The target is a WGR domain-containing protein from Poribacteria bacterium.

Target sequence: MYTYEEIEFRIPVREGFYNYRQKVSPAYLVIDIDIPWASIVVHRKPGKPDDRWYVSEFSTGGSINIPKSTSRDEAVQHAVAKIRQLGREGYQKGLL

Starting antibody Fv, numbered sequentially along each chain: VH: EVQLVQSGAEVKKPGASVKVSCKASGYRFTRYFIYWVRQAPGQGLEWIGEIIVRNGNTNFNEKFKSRATLTVDTSTSTAYLELSSLRSEDTAVYYCARGPGLGYWGQGTLVTVSS VL: DIQMTQSPSSLSASVGDRVTITCKASQNIENDLAWFQQKPGKAPKGLIRSASTLQSGVPSRFSGSGSGTDFTLTISSLQPEDFATYYCQQSDDDPWTFGQGTKVEIK

Here is the predicted structure of the unmutated complex.
């Protein structure tokens, strides 16, 4: 359904008072979401894996809140729906 | 084709600084991180750190953090490693590399630090 | 730091042999493991990423397996151009670390 490109990716993580960027693997840039002002990465969670896929904004690593998703396509579909619901202004305000 | 072309060999005195360049071509430069790795003569490989090309953020091996600076110039698709306060044990070949999995490497830059 | 230990340190084999190199991590690194080939005087060449994914342009005689702490690089039929030193590397936790290398010599 979507076209994916494997990349290296890190997301911001907070543990107590410490903020850092943690590698997530595998991570895929989603090429063809048909939203020219948004760019997203679908990836696993940091640390101990679960059976879920997560989506973050490419430039900031900020999370996009989506329902539990067990496939890349499902996660991306939910993220695209959320981004369209927010619109360009809402999406940009939500970037960390 | 992905290429990483590095600057030429350098000879430095202890206490000096060196700046190695890594010019990338064949891909969209801001999509991938650039990594730096070194190899002392006859030794194994040592990770120095990485730069997130898109935003300039860096992550370092703590061993180098106080002396190393990583930068990028997106207008020329070039990454830079600067290492200051050089010592003889900094003599090594310095490589830039690109992910995923460090699949692509520059040809290396020999930096010799001699007293 | 995560220590990466390769076995053996060196080996000699004939053309056509199946060669197996192992790499052990000091803690669970999931599948965040890559393999590299380096010939004298040359830059490393990426072979495998994510424990088992072949890098672009790498011959299919190379394969990787394992997860957690124990990983294997296999060359199914050794060729003359495969004499080199091989390194494993973990990318699970900073600093990223490499194994000490395995030198493969052709008899």
């Amino acid at each position: 359904m979507y076209t994916y490109e494997e990349i290296e990716f890190r997301i911001p993580v907070r543990e107590g008072f410490y903020n850092y960027r943690q590698k997530v693997s595998p991570a895929y840039l989603v090429i063809d979401i048909d939203i020219p002002w948004a760019s997203i990465v679908v990836h696993r969670k940091p640390g101990k894996p679960d059976d879920r896929w997560y989506v973050s904004e490419f430039s900031t690593g900020g999370s996009i809140n989506i329902p539990k998703s067990t496939s890349r396509d499902e996660a991306v579909q939910h993220a695209v729906a959320k981004i369209r619901q927010l619109g360009r202004e809402g999406y940009q305000k939500g970037l960390l | 084709e992905v290429q990483l072309v590095q600057s030429g060999a350098e000879v430095k005195k202890p206490g000096a600084s060196v700046k190695v360049s890594c010019k990338a071509s064949g891909y969209r430069f801001t999509r991938y991180f650039i990594y730096w790795v070194r190899q002392a003569p006859g030794q194994g490989l040592e990770w120095i750190g990485e730069i997130i090309v898109r935003n300039g953020n860096t992550n370092f091996n703590e061993k180098f953090k106080s002396r190393a600076t990583l930068t990028v110039d997106t207008s020329t698709s070039t990454a830079y490693l600067e290492l200051s306060s050089l010592r003889s044990e900094d003599t090594a070949v310095y490589y830039c590399a690109r992910g995923p999995g460090l699949g692509y490497w520059g040809q290396g830059t020999l930096v010799t630090v001699s007293s | 730091d995560i220590q990466m230990t390769q076995s053996p340190s060196s080996l000699s084999a004939s053309v056509g042999d199946r060669v197996t190199i192992t790499c052990k991590a000091s803690q669970n690194i999931e599948n965040d493991l890559a393999w590299f080939q380096q010939k004298p005087g040359k830059a490393p060449k990426g072979l495998i990423r994510s424990a088992s994914t072949l890098q672009s342009g790498v011959p299919s005689r190379f394969s990787g397996s394992g997860s957690g702490t124990d990983f294997t690089l296999t060359i199914s039929s050794l060729q003359p151009e495969d004499f080199a030193t091989y390194y494993c590397q973990q990318s699970d936790d900073d600093p990223w670390t490499f194994g000490q290398g395995t030198k493969v010599e052709i008899k």

All structures and binding effects here are computed predictions, not measurements.

Q: VH Gly99 in CDR-H3 grazes target Glu8, and VL Asp32 in CDR-L1 forms a salt bridge with target Lys23. How does predicted affinity respond to VH G99N with VL D32W?

A: It falls sharply, and no reliable pose emerges. Both changes add bulk and Trp32 gives up the charge pairing, so either could be responsible.

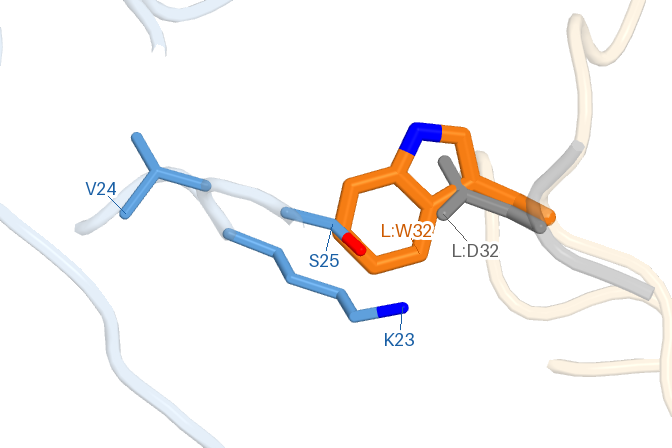
VL D32W overlaid on the earlier pose near target Lys23, Val24 and Ser25, with the old side chain gray, the new one orange and target residues blue. Throughout, dashed lines are the polar contacts of just the one model drawn; the text counts only contacts that most of the models share.

Q: VH Tyr32 in CDR-H1 hydrogen-bonds to target Glu5 and rests against Glu5 and Ile7. Does Y32F make a weaker predicted binder?

A: Yes, weaker. Phe32 keeps the packing but loses the hydrogen bond, suggesting that the hydroxyl matters.

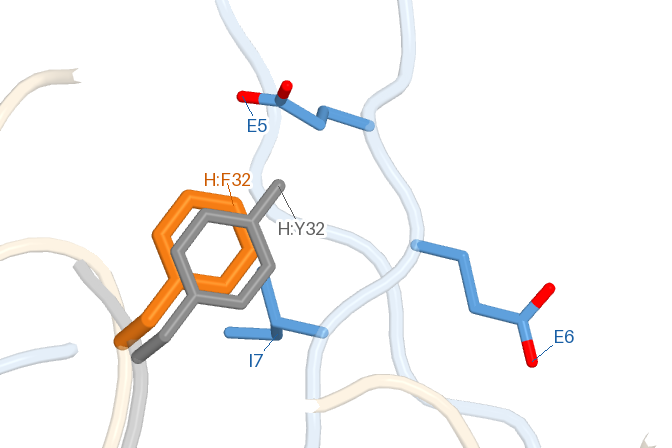
VH Y32F beside target Glu5, Glu6 and Ile7.

Q: VH Phe33 in CDR-H1 lies against target Glu8, Phe9 and Arg10, while VL Ser91 in CDR-L3 hydrogen-bonds to target Lys23 through backbone and side chain. Does VH F33R with VL S91Q strengthen or weaken the modelled complex?

A: It weakens it greatly, leaving the pose uncertain. Arg33 may be repelled by target Arg10, or Gln91 may be too long for serine's place.

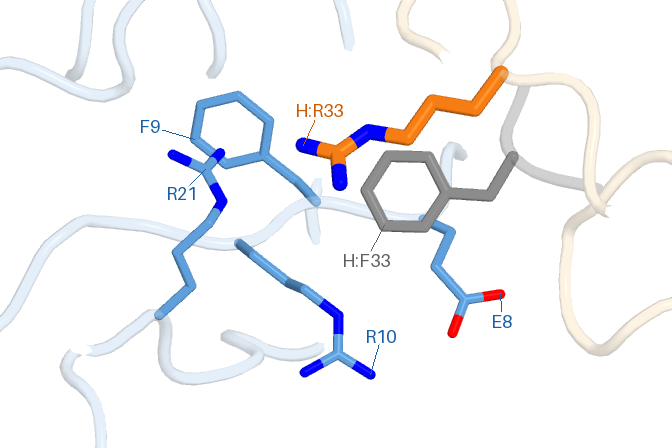
VH F33R with target Glu8, Phe9, Arg10 and Arg21.

Q: VH Gly99 only brushes target Glu8. Does G99N alone strengthen the predicted hold on the target?

A: No, predicted binding gets much weaker, with no dependable pose. This change alone suffices for a large loss, perhaps because the loop needs glycine's small size or backbone freedom.

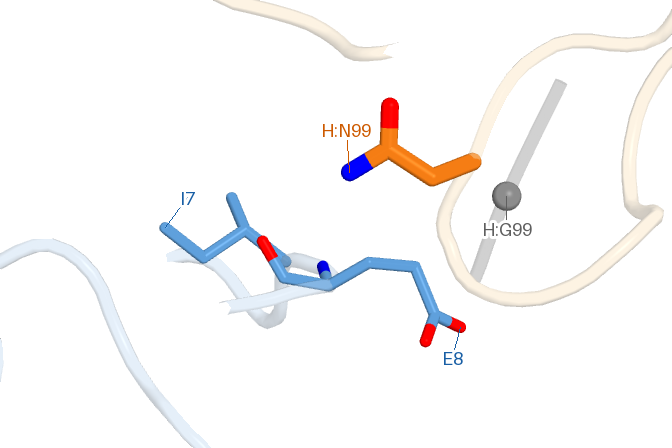
VH G99N overlaid on the earlier pose near target Ile7 and Glu8.

Q: VH Gly99 skims target Glu8, as VL Ser50 in CDR-L2 does target Glu6. What does VH G99I with VL S50R do to predicted binding?

A: It weakens it severely, and the model settles on no pose. Crowding at VH 99 again seems plausible, leaving Arg50's own effect unknown.

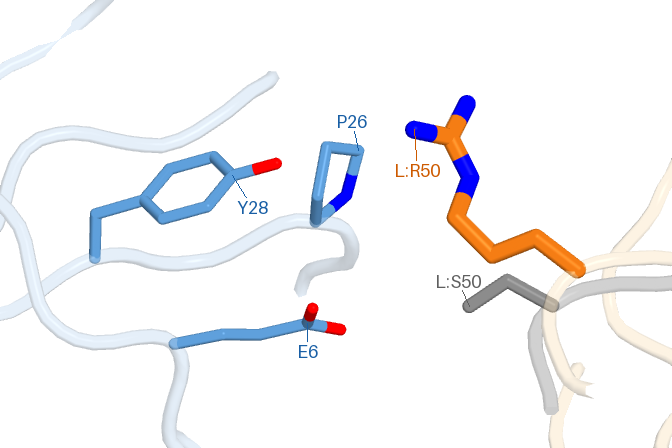
VL S50R overlaid on the earlier pose near target Glu6, Pro26 and Tyr28.

Q: VH Arg31 in CDR-H1 forms a salt bridge with target Glu5 and leans on Leu29. Going by the predictions, is R31K worth synthesizing for tighter binding?

A: No, it is predicted to bind worse. Lys31 touches Leu29 but makes no salt bridge here. Arginine's longer reach and broad, flat tip may suit this site better.

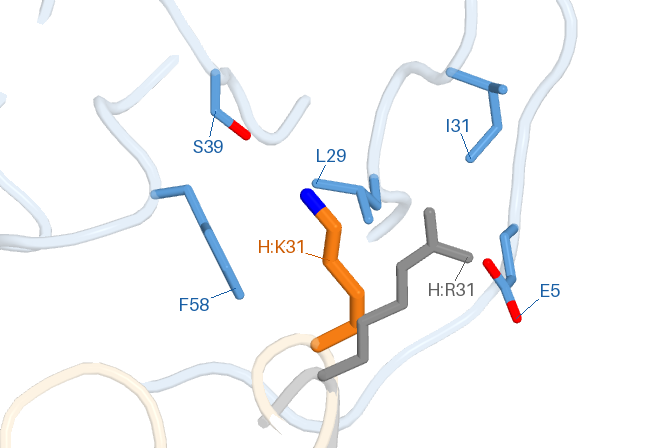
VH R31K among target Glu5, Leu29, Ile31 and Phe58.

Q: VH Arg31 contacts target Glu5 and Leu29, and VL Asp94 in CDR-L3 pairs with target Arg10. What change in predicted affinity follows VH R31Y with VL D94E?

A: It falls. Tyr31 packs against Leu29 and Phe58 but loses the Glu5 salt bridge, while Glu94 still pairs with Arg10. Losing arginine is the likelier cause, though the two changes are not separated.

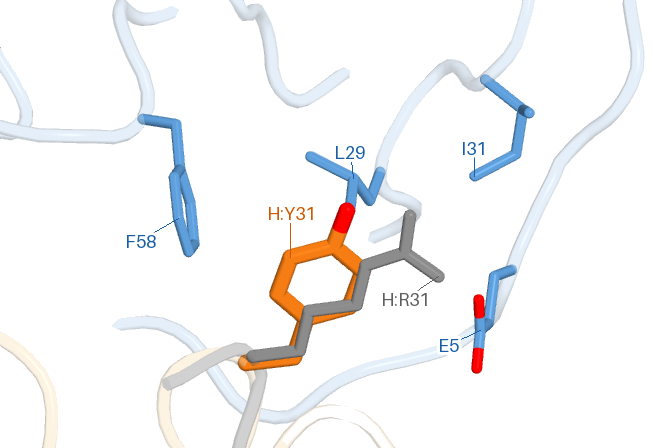
VH R31Y among target Glu5, Leu29, Ile31 and Phe58.

Q: VH Leu102 in CDR-H3 has no lasting target contact, and VL Asp32 pairs with target Lys23. Does VH L102M with VL D32Q make a weaker predicted binder?

A: No, a stronger one, which becomes the running best. Gln32 hydrogen-bonds to both Lys23 and Ser25, VH Asn59 gains a hydrogen bond to target Arg21, and Met102 makes no steady contact. Glutamine's longer, neutral amide may bridge the site well, but neither change is tested alone.

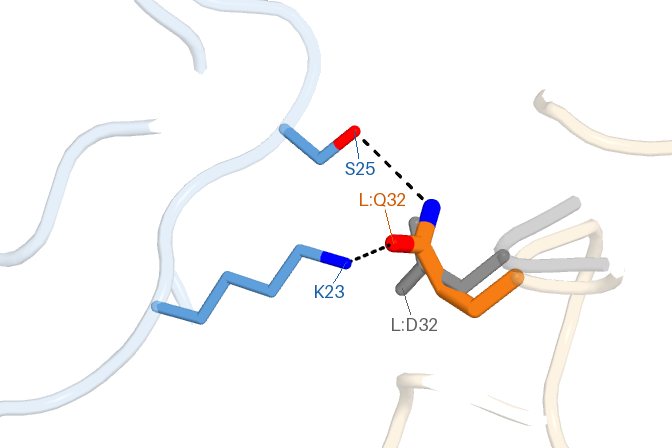
VL D32Q beside target Lys23 and Ser25.

Q: VH Phe33 covers target Glu8 to Arg10. VH Arg54 in CDR-H2 touches target Phe9, Phe58 and Ser59 and hydrogen-bonds to the Phe58 backbone. Does F33K with R54I strengthen or weaken the modelled complex?

A: It weakens it greatly, with no trustworthy pose. Trading the ring at 33 for a charge is again suspect, although Ile54 may contribute.

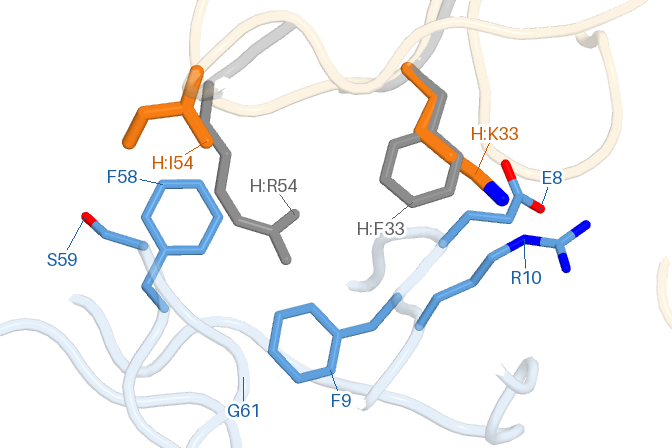
VH F33K and R54I overlaid on the earlier pose near target Glu8, Phe9, Arg10, Phe58 and Ser59.

Q: The backbone of VH Thr58 in CDR-H2 hydrogen-bonds to target Arg21. Does T58K strengthen the predicted hold?

A: No, predicted binding stays roughly where it is, and the running best stands. Lys58 makes no steady contact and VH Asn59 also lets go of Arg21, so these bonds seem to add little.

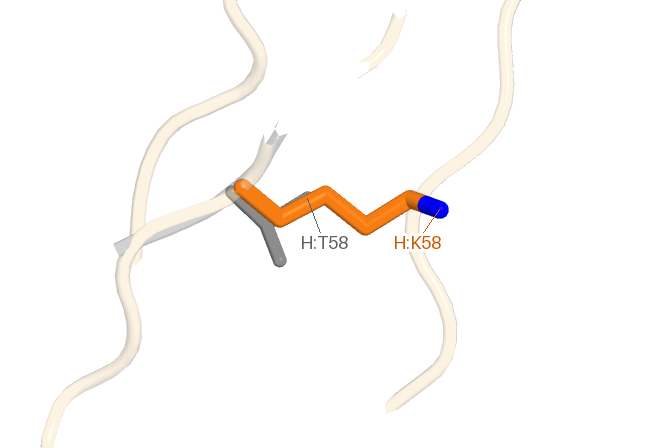
VH T58K, with no target residue near enough to draw.

Q: In the running best, VH Tyr35 in CDR-H1 packs against and hydrogen-bonds to target Glu8. What does Y35H do to predicted binding?

A: It strengthens it, and the change is kept. His35 retains both contacts, and its smaller ring may fit Glu8 better. The contacts alone do not explain the gain: VH Glu50 now sits near the like-charged Glu8, and hydrogen bonds from VH Asn59 to target Arg21 and from the VH Gly101 backbone to Glu8 disappear.

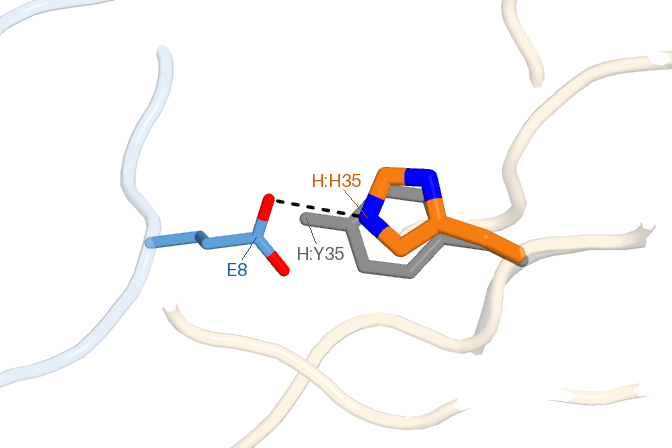
VH Y35H beside target Glu8.

Q: VH His35 holds target Glu8, and VH Arg54 lies against target Phe58 and Ser59, hydrogen-bonding to their backbone. Do the predictions make H35W with R54H worth synthesizing?

A: No, it is expected to bind far worse, and no clear pose forms. Tryptophan may be too bulky beside Glu8, but His54 could share the blame.

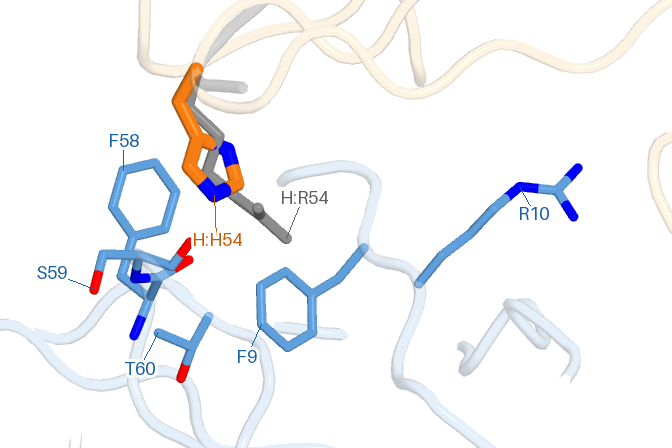
VH R54H overlaid on the earlier pose near target Phe9, Arg10, Phe58 and Ser59.

Q: VH Arg31 still pairs with target Glu5 and touches Leu29. How does predicted affinity respond to R31K in the current running best?

A: It falls again. This time Lys31 keeps the salt bridge and packs against Glu5 and Leu29, and VL Trp96 gains contact with target Lys23. These contacts do not account for the loss, which suggests that arginine's shape matters beyond its charge.

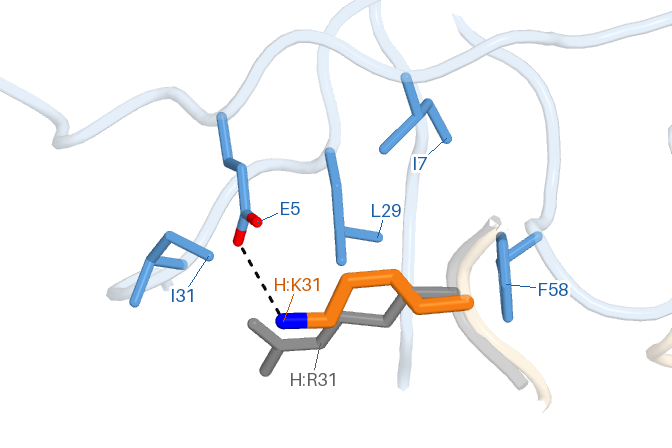
VH R31K among target Glu5, Ile7, Leu29, Ile31 and Phe58.

Q: VH Arg54 meets target Phe58 and Ser59 through packing and hydrogen bonds to their backbone. Does R54V make a weaker predicted binder?

A: No, a stronger one, and it becomes the running best. Val54 keeps the packing and VH Asn55 now hydrogen-bonds to the Ser59 backbone, while VH Thr58 releases target Arg21. A compact, nonpolar side chain may sit more comfortably against Phe58.

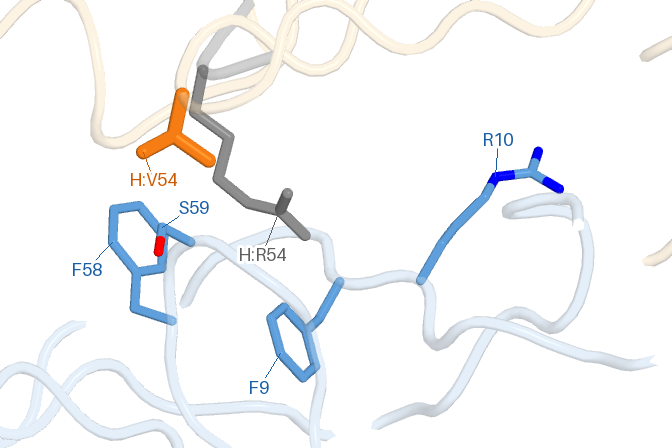
VH R54V beside target Phe9, Arg10, Phe58 and Ser59.

Q: VH Tyr32 hydrogen-bonds to target Glu5 and rests on Ile7. Does Y32E strengthen or weaken the modelled complex?

A: It weakens it. Glu32 loses both contacts and puts a negative charge near Glu5, probably causing repulsion. VH Pro100 also loses its packing against target Glu6, and VH Glu50 no longer sits close to target Glu8.

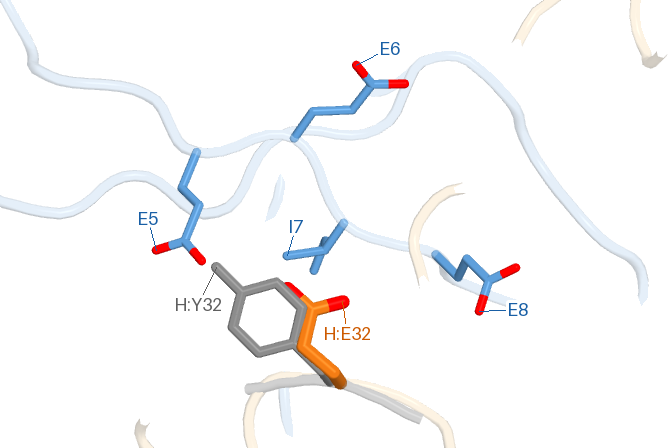
VH Y32E near target Glu5, Glu6, Ile7 and Glu8.

Q: VH Tyr32 engages target Glu5 and Ile7, while VL Glu30 in CDR-L1 scarcely reaches target Gly47. Does VH Y32G with VL E30D strengthen the predicted hold?

A: No, predicted binding gets much weaker. Neither new residue keeps a steady contact. Losing both ring and hydroxyl fits the earlier losses at VH 32, although Asp30's share is unknown.

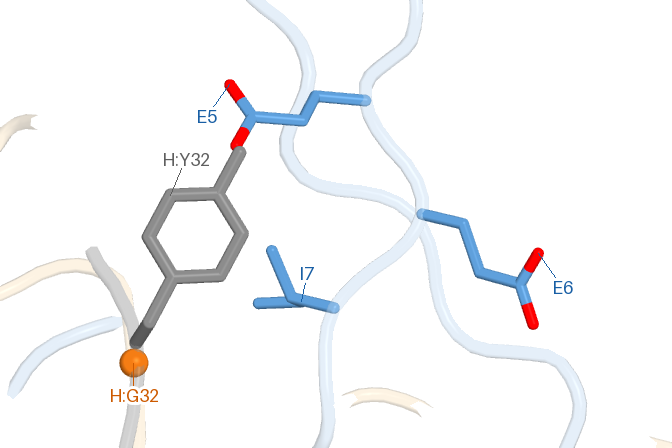
VH Y32G near target Glu5, Glu6 and Ile7.

Q: VH Phe33 spans target Glu8 to Arg10, and VH Val54 touches target Phe58 and Ser59. What does F33E with V54A do to predicted binding?

A: It weakens it drastically, leaving no credible pose. Glu33 removes the ring and may repel Glu8, while Ala54 offers less packing surface. Their effects cannot be separated.

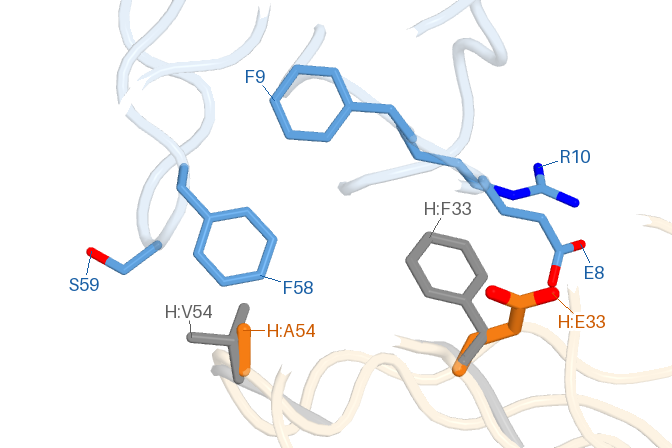
VH F33E and V54A overlaid on the earlier pose near target Glu8, Phe9, Arg10, Phe58 and Ser59.

The best design overall carries VH Y35H, R54V and L102M with VL D32Q. It is predicted to bind far better than the start, with a confidently modelled interface.

Final sequence: VH: EVQLVQSGAEVKKPGASVKVSCKASGYRFTRYFIHWVRQAPGQGLEWIGEIIVVNGNTNFNEKFKSRATLTVDTSTSTAYLELSSLRSEDTAVYYCARGPGMGYWGQGTLVTVSS VL: DIQMTQSPSSLSASVGDRVTITCKASQNIENQLAWFQQKPGKAPKGLIRSASTLQSGVPSRFSGSGSGTDFTLTISSLQPEDFATYYCQQSDDDPWTFGQGTKVEIK

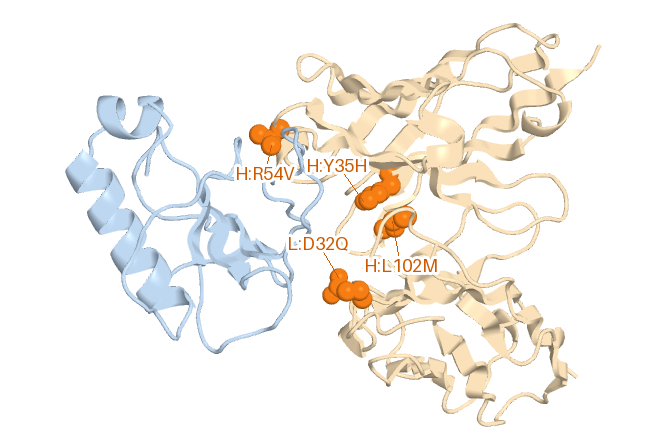
The final complex, with the target pale blue, the binder pale orange and side chains that differ from the start as orange spheres.

The predictions favor a binder that grips the target from Glu5 to Arg10, chiefly through CDR-H1. They prefer arginine at VH 31 for Glu5 and Leu29, tyrosine at VH 32 for Glu5 and Ile7, and histidine at VH 35 for Glu8. The ring of VH Phe33 seems worth keeping, though it is only ever changed alongside another residue. On the flanks, they favor compact VH Val54 against target Phe58 and Ser59 and, with less certainty, neutral VL Gln32 at target Lys23 and Ser25.

The best model also retains salt bridges from VH Glu50 and VL Asp94 to target Arg10 and from VL Arg49 to target Glu6, plus hydrogen bonds from VL Ser91 to target Lys23. Bonds to target Arg21 appear dispensable. The predictions argue against enlarging VH Gly99, substituting even lysine for VH Arg31, and removing the hydroxyl or placing an acid at VH 32. More tentatively, they disfavor a charge at VH 33 and tryptophan at VH 35.